Mutating a nanobody against a Frankia plasmid stabilization protein

The target was the plasmid stabilization protein from Frankia: MSDLYDVQWSRSARRAIAEELPESVASAVLKLATGPLREEPRRVGKPLHEPFDGLWSARRATYRVIYSIDDDKRLVMIEMVKRRRHSYRP

The starting nanobody, numbered sequentially along its chain, was: QVQLQESGGGLVQPGGSLRLSCAASGSTVSTSIVGWYRQAPGKQREPVAISLPSGTTKYAEPVKGRFTISRDNAQNKVYLQMNSLKPEDTAVYYCWLLSKYSPPDSWGQGTQVTVSS

Predicted complex (target, then binder):
């Protein structure tokens, strides 16, 4: 049956996948989004605390995927893919 | 280094309006999670409003319908329009920003809002 969440992406997160992230990181984030986030978004990440209450973070390599969960709409919105440290190389 | 500068606070009568402004440098507002929180004397700080890159906004219950968060991506600013102000809204208001590239979350120095007759 359909207990899965829909996953949607902010424009910023879509651009990160398409253009900014290393290919291996983009692939890992896509695997997260097409599987575990749809199935168990509260298990695969951790809730953030003030001032980011209501947001969640899942780690992949040196990146974190920041998302929100709307149970009424069964929607996970991926808001940002955040680097842990700014790289010297563009 | 991200720097945030709040402005627009002041003394206002109950029922009045104020517009707070937050100028950001060292990071890009359009790709960041941004928001406002406030702290009244003797109280813990509390979230007021959040704006997500998706366009989603969220508000604390006491301010829903009265406050509106917005962005001006071209000027790299965040705003908080506060209408129908009440004495309970008296606090120092802080802008905050979480960017893709900066290591910690960032917030500014705050701007005082006082709602009093």
């Amino acid at each position: 049956m359909s207990d899965l969440y829909d996953v949607q992406w902010s424009r910023s997160a879509r651009r990160a996948i398409a253009e900014e992230l290393p290919e291996s990181v983009a692939s890992a984030v896509l695997k997260l989004a097409t599987g575990p986030l749809r199935e168990e978004p509260r298990r695969v990440g951790k809730p953030l605390h003030e001032p980011f209450d209501g947001l969640w973070s899942a780690r992949r390599a040196t990146y974190r995927v920041i998302y929100s969960i709307d149970d009424d709409k069964r929607l996970v919105m991926i808001e940002m893919v955040k680097r842990r440290r700014h790289s010297y190389r563009p | 280094q991200v720097q945030l500068q709040e402005s627009g606070g002041g003394l206002v009568q109950p029922g009045g309006s104020l517009r707070l402004s937050c100028a950001a440098s060292g990071s890009t507002v359009s790709t960041s999670i941004v928001g406002w929180y406030r702290q009244a004397p003797g109280k813990q700080r509390e979230p007021v409003a959040i704006s997500l890159p998706s366009g989603t906004t969220k508000y604390a219950e006491p301010v829903k319908g009265r406050f509106t968060i917005s962005r001006d991506n071209a000027q790299n600013k965040v705003y908080l329009q506060m209408n129908s102000l009440k004495p309970e809204d008296t606090a120092v208001y802080y802008c905050w920003l979480l960017s893709k590239y900066s290591p910690p979350d960032s917030w500014g120095q705050g701007t005082q809002v006082t709602v009093s007759s």

All structures and binding effects here were computed, and none was tested by experiment.

1. The first candidate carried p.Pro53Tyr in the binder's CDR2. Its parent, the starting design, had no reliable pose, so the proline's contacts were unknown. The mutation was predicted to be detrimental to binding. An aromatic side chain replaced a backbone-constraining ring, but no dependable complex emerged to explain the effect.

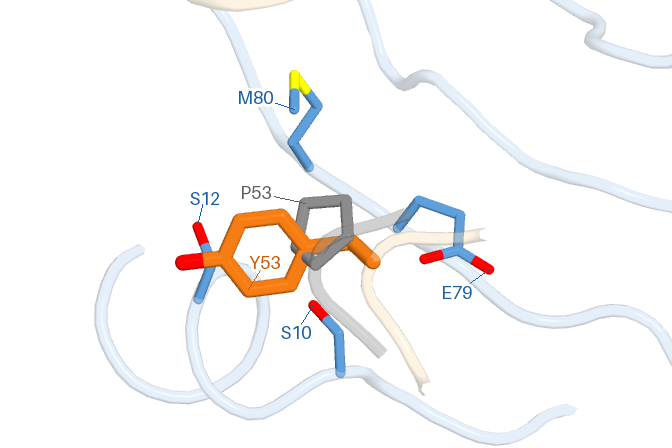
The p.Pro53Tyr site near target Ser10, Ser12, Glu79 and Met80, with the old side chain gray, the new one orange and target residues blue. Throughout, dashed lines are the polar contacts of just the one model drawn; the description keeps to bonds found in a majority of the models.

2. Next came p.Ser54Asn/p.Leu98Ala/p.Lys100Ser, changing CDR2 and CDR3 residues with no known partners. With these, the binder was expected to hold the target less avidly. CDR3 lost bulk and a positive charge, but the pose stayed uncertain and no single mutation could be blamed.

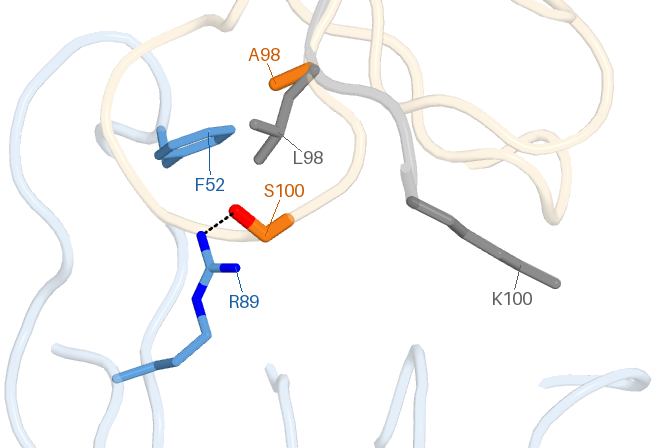
Mutations p.Lys100Ser and p.Leu98Ala near target Phe52 and Arg89, with the parent overlaid on the new pose.

3. With p.Ser54Arg, we changed that same CDR2 serine alone. The models suggested that this variant might well bind less tightly than the parent. The long, positively charged side chain could not be placed reliably against the target, leaving the reason open.

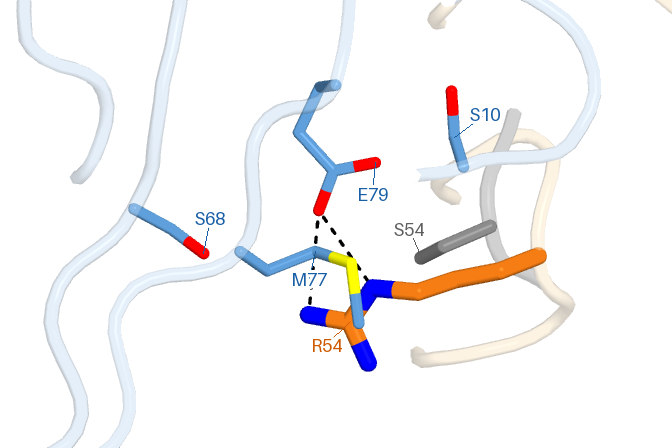
The p.Ser54Arg site with target Ser10, Ser68, Met77 and Glu79.

4. Candidate p.Trp96Asp replaced a tryptophan at the base of CDR3, its contacts still undefined. The computed verdict was a binder likely looser than the parent. Losing a broad aromatic surface could have cost packing, though there was no trustworthy pose to confirm it.

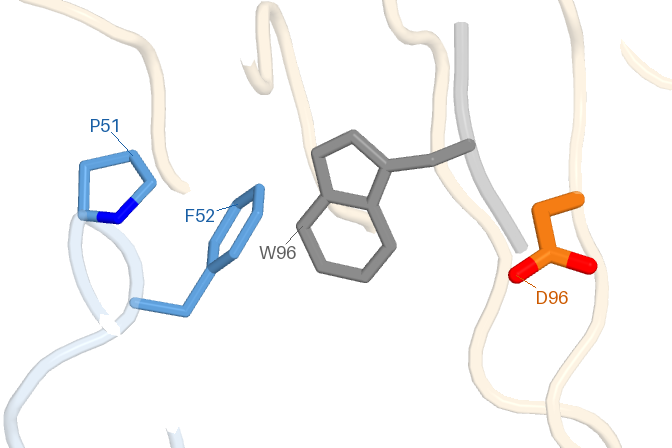
The p.Trp96Asp site with target Pro51 and Phe52.

5. Candidate p.Ile33Leu/p.Leu52Arg/p.Ser102Asp altered each CDR at a position without established contacts. The complex was predicted to hold about as tightly as the parent's. Its geometry remained unresolved, and the mutations might have been harmless or have offset one another. We kept the parent.

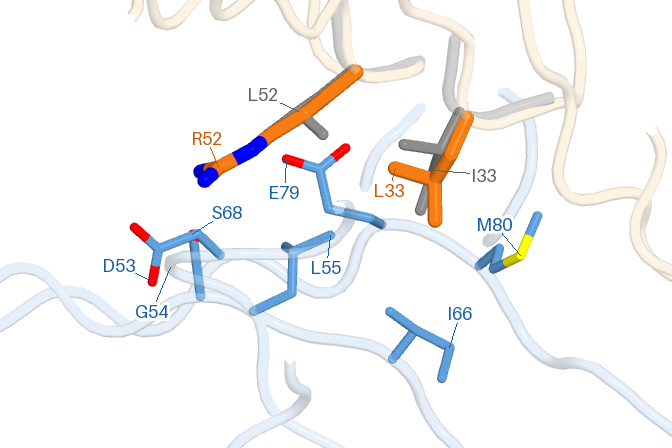
Mutations p.Ile33Leu and p.Leu52Arg with target Gly54, Leu55, Ile66, Glu79 and Met80.

6. Candidate p.Leu52Pro/p.Ser54Val/p.Thr56Glu concentrated on CDR2, where the parent's contacts were likewise unknown. The modelled complex seemed more loosely bound. A new proline, a branched side chain and an acid could have disturbed the loop, but no credible pose showed how.

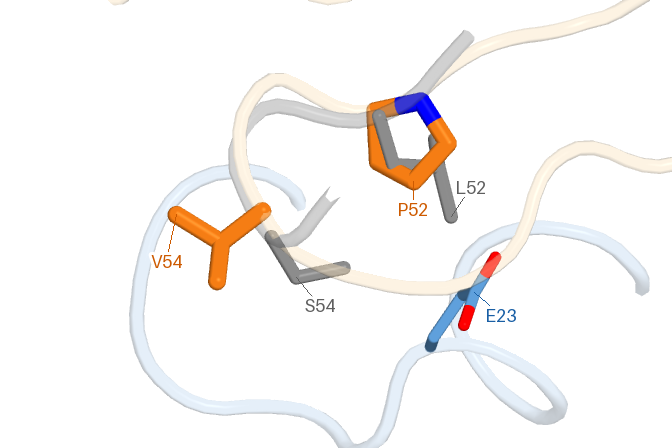
Mutations p.Ser54Val and p.Leu52Pro near target Glu23, with the parent overlaid on the new pose.

7. We stayed in CDR2 for p.Leu52Met/p.Pro53Arg/p.Ser54His, replacing consecutive residues with no assigned partners. Applied to this binder, the set was predicted to harm binding. Again the binder found no settled position, so contacts offered no explanation.

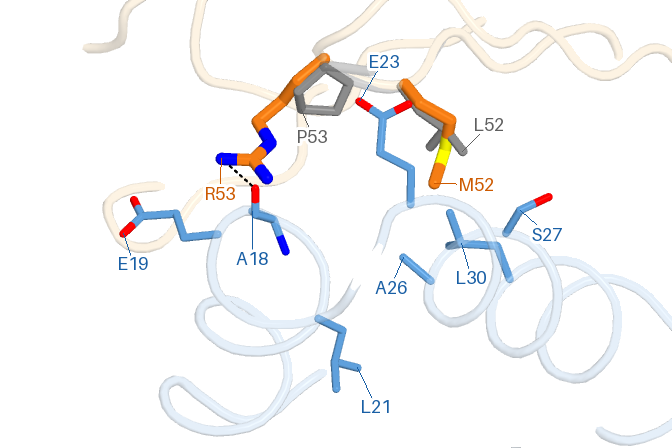
Mutations p.Leu52Met and p.Pro53Arg near target Ala18, Glu19, Leu21 and Glu23, with the parent overlaid on the new pose.

8. Candidate p.Pro53Arg isolated one of those mutations in the same unplaced parent. With it, the binder was expected to bind less avidly, and its pose was still unreliable. Since tyrosine had also fared worse here, the proline might have been helping to shape CDR2.

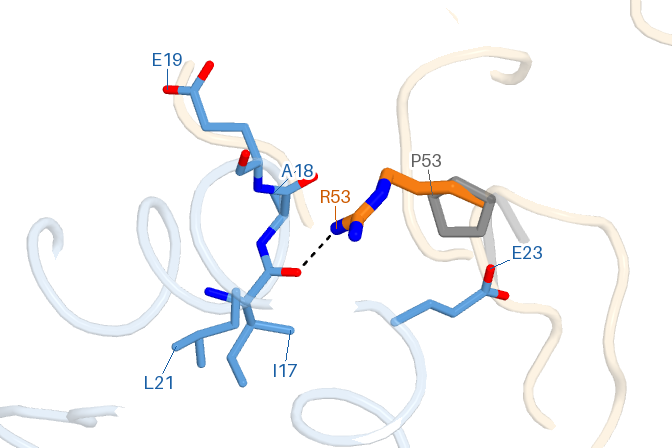
The p.Pro53Arg site near target Ile17, Ala18, Glu19 and Glu23, with the parent overlaid on the new pose.

9. Candidate p.Leu98Glu put an acid in place of a CDR3 leucine whose contacts were unknown. Taken alone, this variant was predicted to bind more tightly than the parent. Now a credible pose appeared. Binder Glu98 formed salt bridges with target Arg64 and Lys82, packed against Lys82 and hydrogen-bonded to His49. The carboxylate probably anchored the loop at a basic patch, which a hydrophobic side chain could not do. This candidate became the parent.

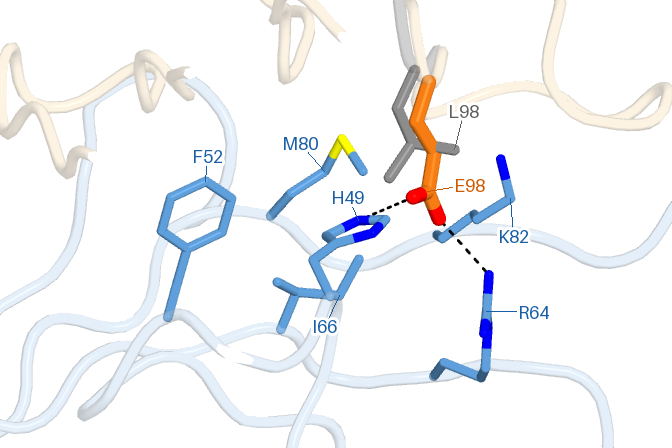
The p.Leu98Glu site with target His49, Phe52, Arg64 and Lys82.

10. Next was p.Leu52Tyr/p.Lys100Pro/p.Tyr101Asp. In the parent, Leu52 of CDR2 lay against target Leu55 and Glu79. In CDR3, Lys100 formed a salt bridge with target Glu20, rested on Met80 and made a backbone-to-backbone hydrogen bond with Arg83, which binder Tyr101 only grazed. The computed verdict was a far tighter binder. Tyr52 kept the leucine's partners, Pro100 retained the packing and backbone bond without the salt bridge, and Asp101 brushed target Arg83 and Arg85. The pose also shifted. Binder Ile33 traded target Ile66 for Phe52, framework Tyr37 reached Pro51, and framework Pro47 moved from Pro51 and Phe52 to Glu50. A stiffer CDR3, an acid near arginines and a broader side chain in CDR2 might each have helped, but none was tested alone. All were carried forward.

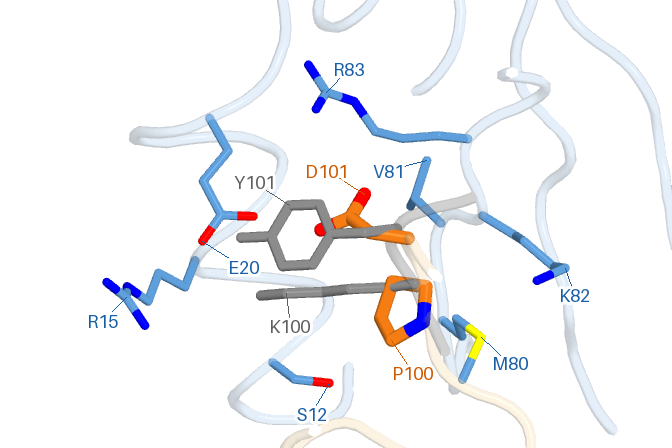
Mutations p.Lys100Pro and p.Tyr101Asp with target Arg15, Glu20, Met80, Lys82 and Arg83.

11. Candidate p.Asp105Leu changed a late CDR3 aspartate that had no persistent contact with the target. The complex was predicted to hold more tightly than the parent's. Leu105 settled against target Pro51 and Phe52, while binder Tyr37 gained a hydrogen bond to target Glu50. Leucine probably suited these nonpolar rings better than a carboxylate, which prefers to stay in water. This became the new parent.

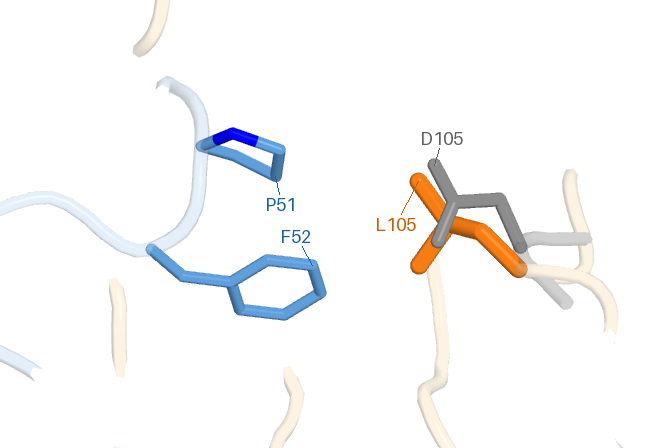
The p.Asp105Leu site with target Pro51 and Phe52.

12. With p.Ser99Gln, we lengthened a CDR3 residue whose backbone was hydrogen-bonded to target Lys82. The modelled complex seemed more loosely bound. Gln99 kept that bond and added no new contact, so the interface did not explain the loss. Perhaps the smaller serine suited the loop's own shape better. It stayed.

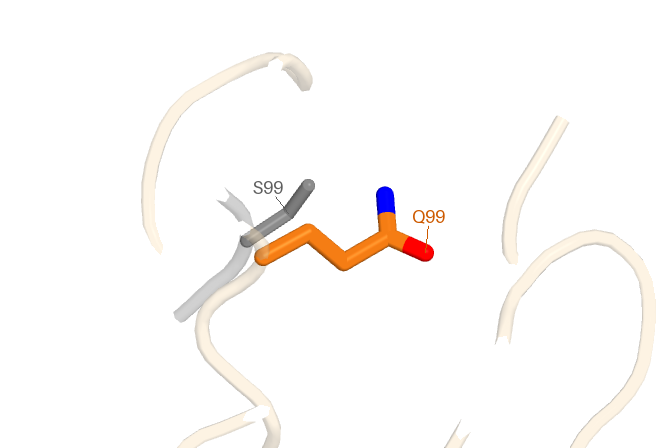
The p.Ser99Gln site, with no target residue near enough to be drawn.

13. Candidate p.Ser102Tyr replaced another CDR3 serine that hydrogen-bonded to target Lys82 through its backbone. The mutation was predicted to be roughly neutral for binding. Tyr102 gave up that bond, instead hydrogen-bonding to the backbone of target Arg84 and Arg85 and lying against those residues and Ser87. The new interactions apparently only made up for what was lost, and we kept the parent.

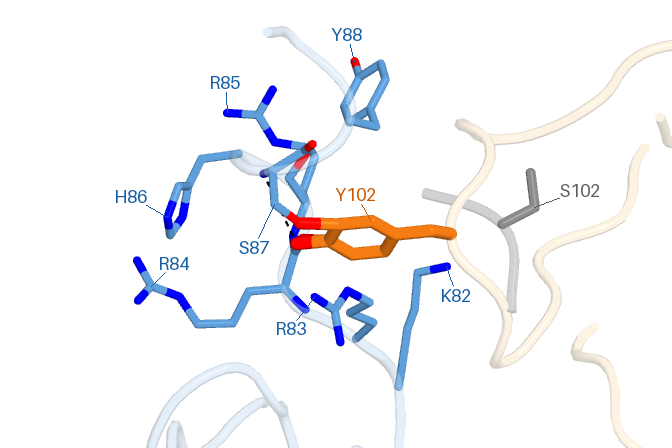
The p.Ser102Tyr site with the target stretch from Lys82 to Tyr88.

14. Then came p.Tyr52Ile/p.Thr56Trp/p.Ser102Ala. Binder Tyr52 had rested on target Leu55 and Glu79, Thr56 had skimmed Glu79, and Ser102 had its backbone bond to Lys82. With these mutations, the binder was expected to bind far less avidly. The model no longer placed it reliably. Removing the tyrosine ring while adding bulk nearby might have spoiled the fit of CDR2, though the alanine could also have contributed.

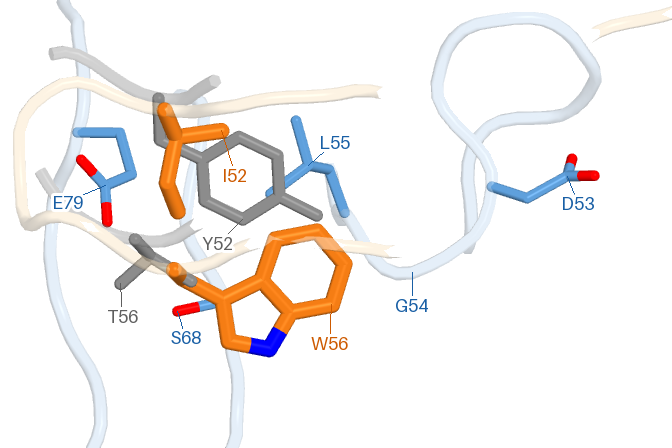
Mutations p.Tyr52Ile and p.Thr56Trp with target Gly54, Leu55, Ser68 and Glu79.

15. Candidate p.Tyr52Phe/p.Thr56Lys/p.Ser102Tyr revisited the same positions, which in the parent met target Leu55, Glu79 and Lys82. This variant was predicted to bind much less tightly than the parent. Phe52 preserved the tyrosine's packing, Lys56 just reached target Ser68, and Tyr102 leaned on Arg85 without the bond to Lys82. Elsewhere, binder Pro100 lost its backbone bond to target Arg83, and Leu105 lost contact with Pro51. Because p.Ser102Tyr alone had been about neutral, suspicion fell on the CDR2 mutations or on the combination.

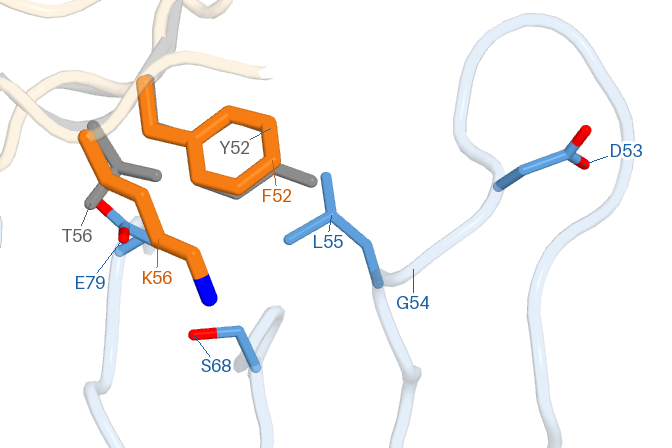
Mutations p.Tyr52Phe and p.Thr56Lys with target Gly54, Leu55, Ser68 and Glu79.

16. Candidate p.Ile33Thr/p.Pro53Glu/p.Thr56Asn made CDR1 and CDR2 more polar. Binder Ile33 had nestled against target Phe52, Leu55 and Met80, while Pro53 lay on Glu79 and Thr56 touched it lightly. The computed verdict was a far looser binder, and the pose became unreliable. Threonine might have covered that hydrophobic patch poorly, and losing the proline might again have unsettled CDR2, but the effects could not be separated.

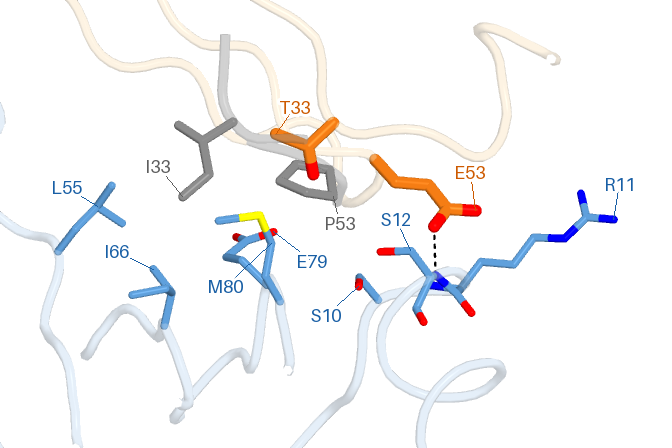
Mutations p.Pro53Glu and p.Ile33Thr with target Ser12, Leu55, Ile66, Glu79 and Met80.

The best design overall was candidate 11, carrying p.Leu52Tyr/p.Leu98Glu/p.Lys100Pro/p.Tyr101Asp/p.Asp105Leu. It had a confidently modelled interface and was predicted to bind far better than the starting nanobody.

Its sequence was: QVQLQESGGGLVQPGGSLRLSCAASGSTVSTSIVGWYRQAPGKQREPVAISYPSGTTKYAEPVKGRFTISRDNAQNKVYLQMNSLKPEDTAVYYCWLESPDSPPLSWGQGTQVTVSS

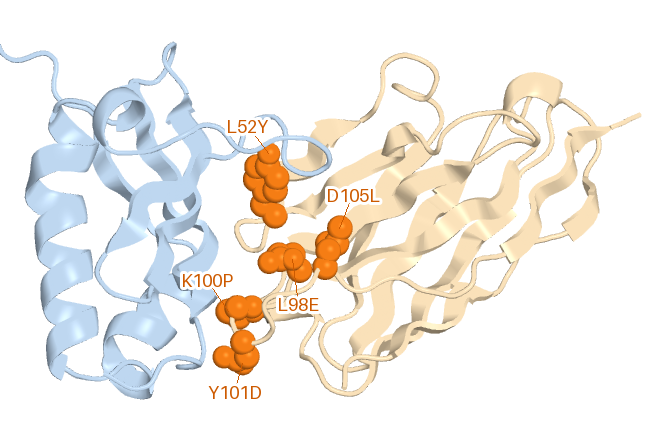
The whole final complex, with the target pale blue, the binder pale orange and side chains that differ from the start shown as orange spheres.

So what did this target want? The predictions favored acidic side chains facing its basic strand residues. In the best design, binder Glu98 formed a salt bridge with target Lys82, and Asp101 with Arg83, although only the glutamate was tested alone. The backbone of binder Ser99, Pro100 and Ser102 hydrogen-bonded to the same stretch.

They also favored hydrophobic cover for target Pro51, Phe52, Leu55 and Met80, supplied chiefly by binder Ile33, Trp96, Pro100 and Leu105. Framework Tyr37 added packing and a hydrogen bond to target Glu50. In CDR2, Tyr52 and Pro53 rested against target Glu79, with small, polar Ser54 hydrogen-bonding to it.

The predictions argued against replacing binder Pro53, putting arginine at 54, making 96 or 105 acidic, or lengthening Ser99 to glutamine, while tyrosine at 102 brought no net gain. Once the interface had formed, every combination that altered Thr56 along with Tyr52, or with Ile33 and Pro53, fared far worse, so the models favored leaving that face intact.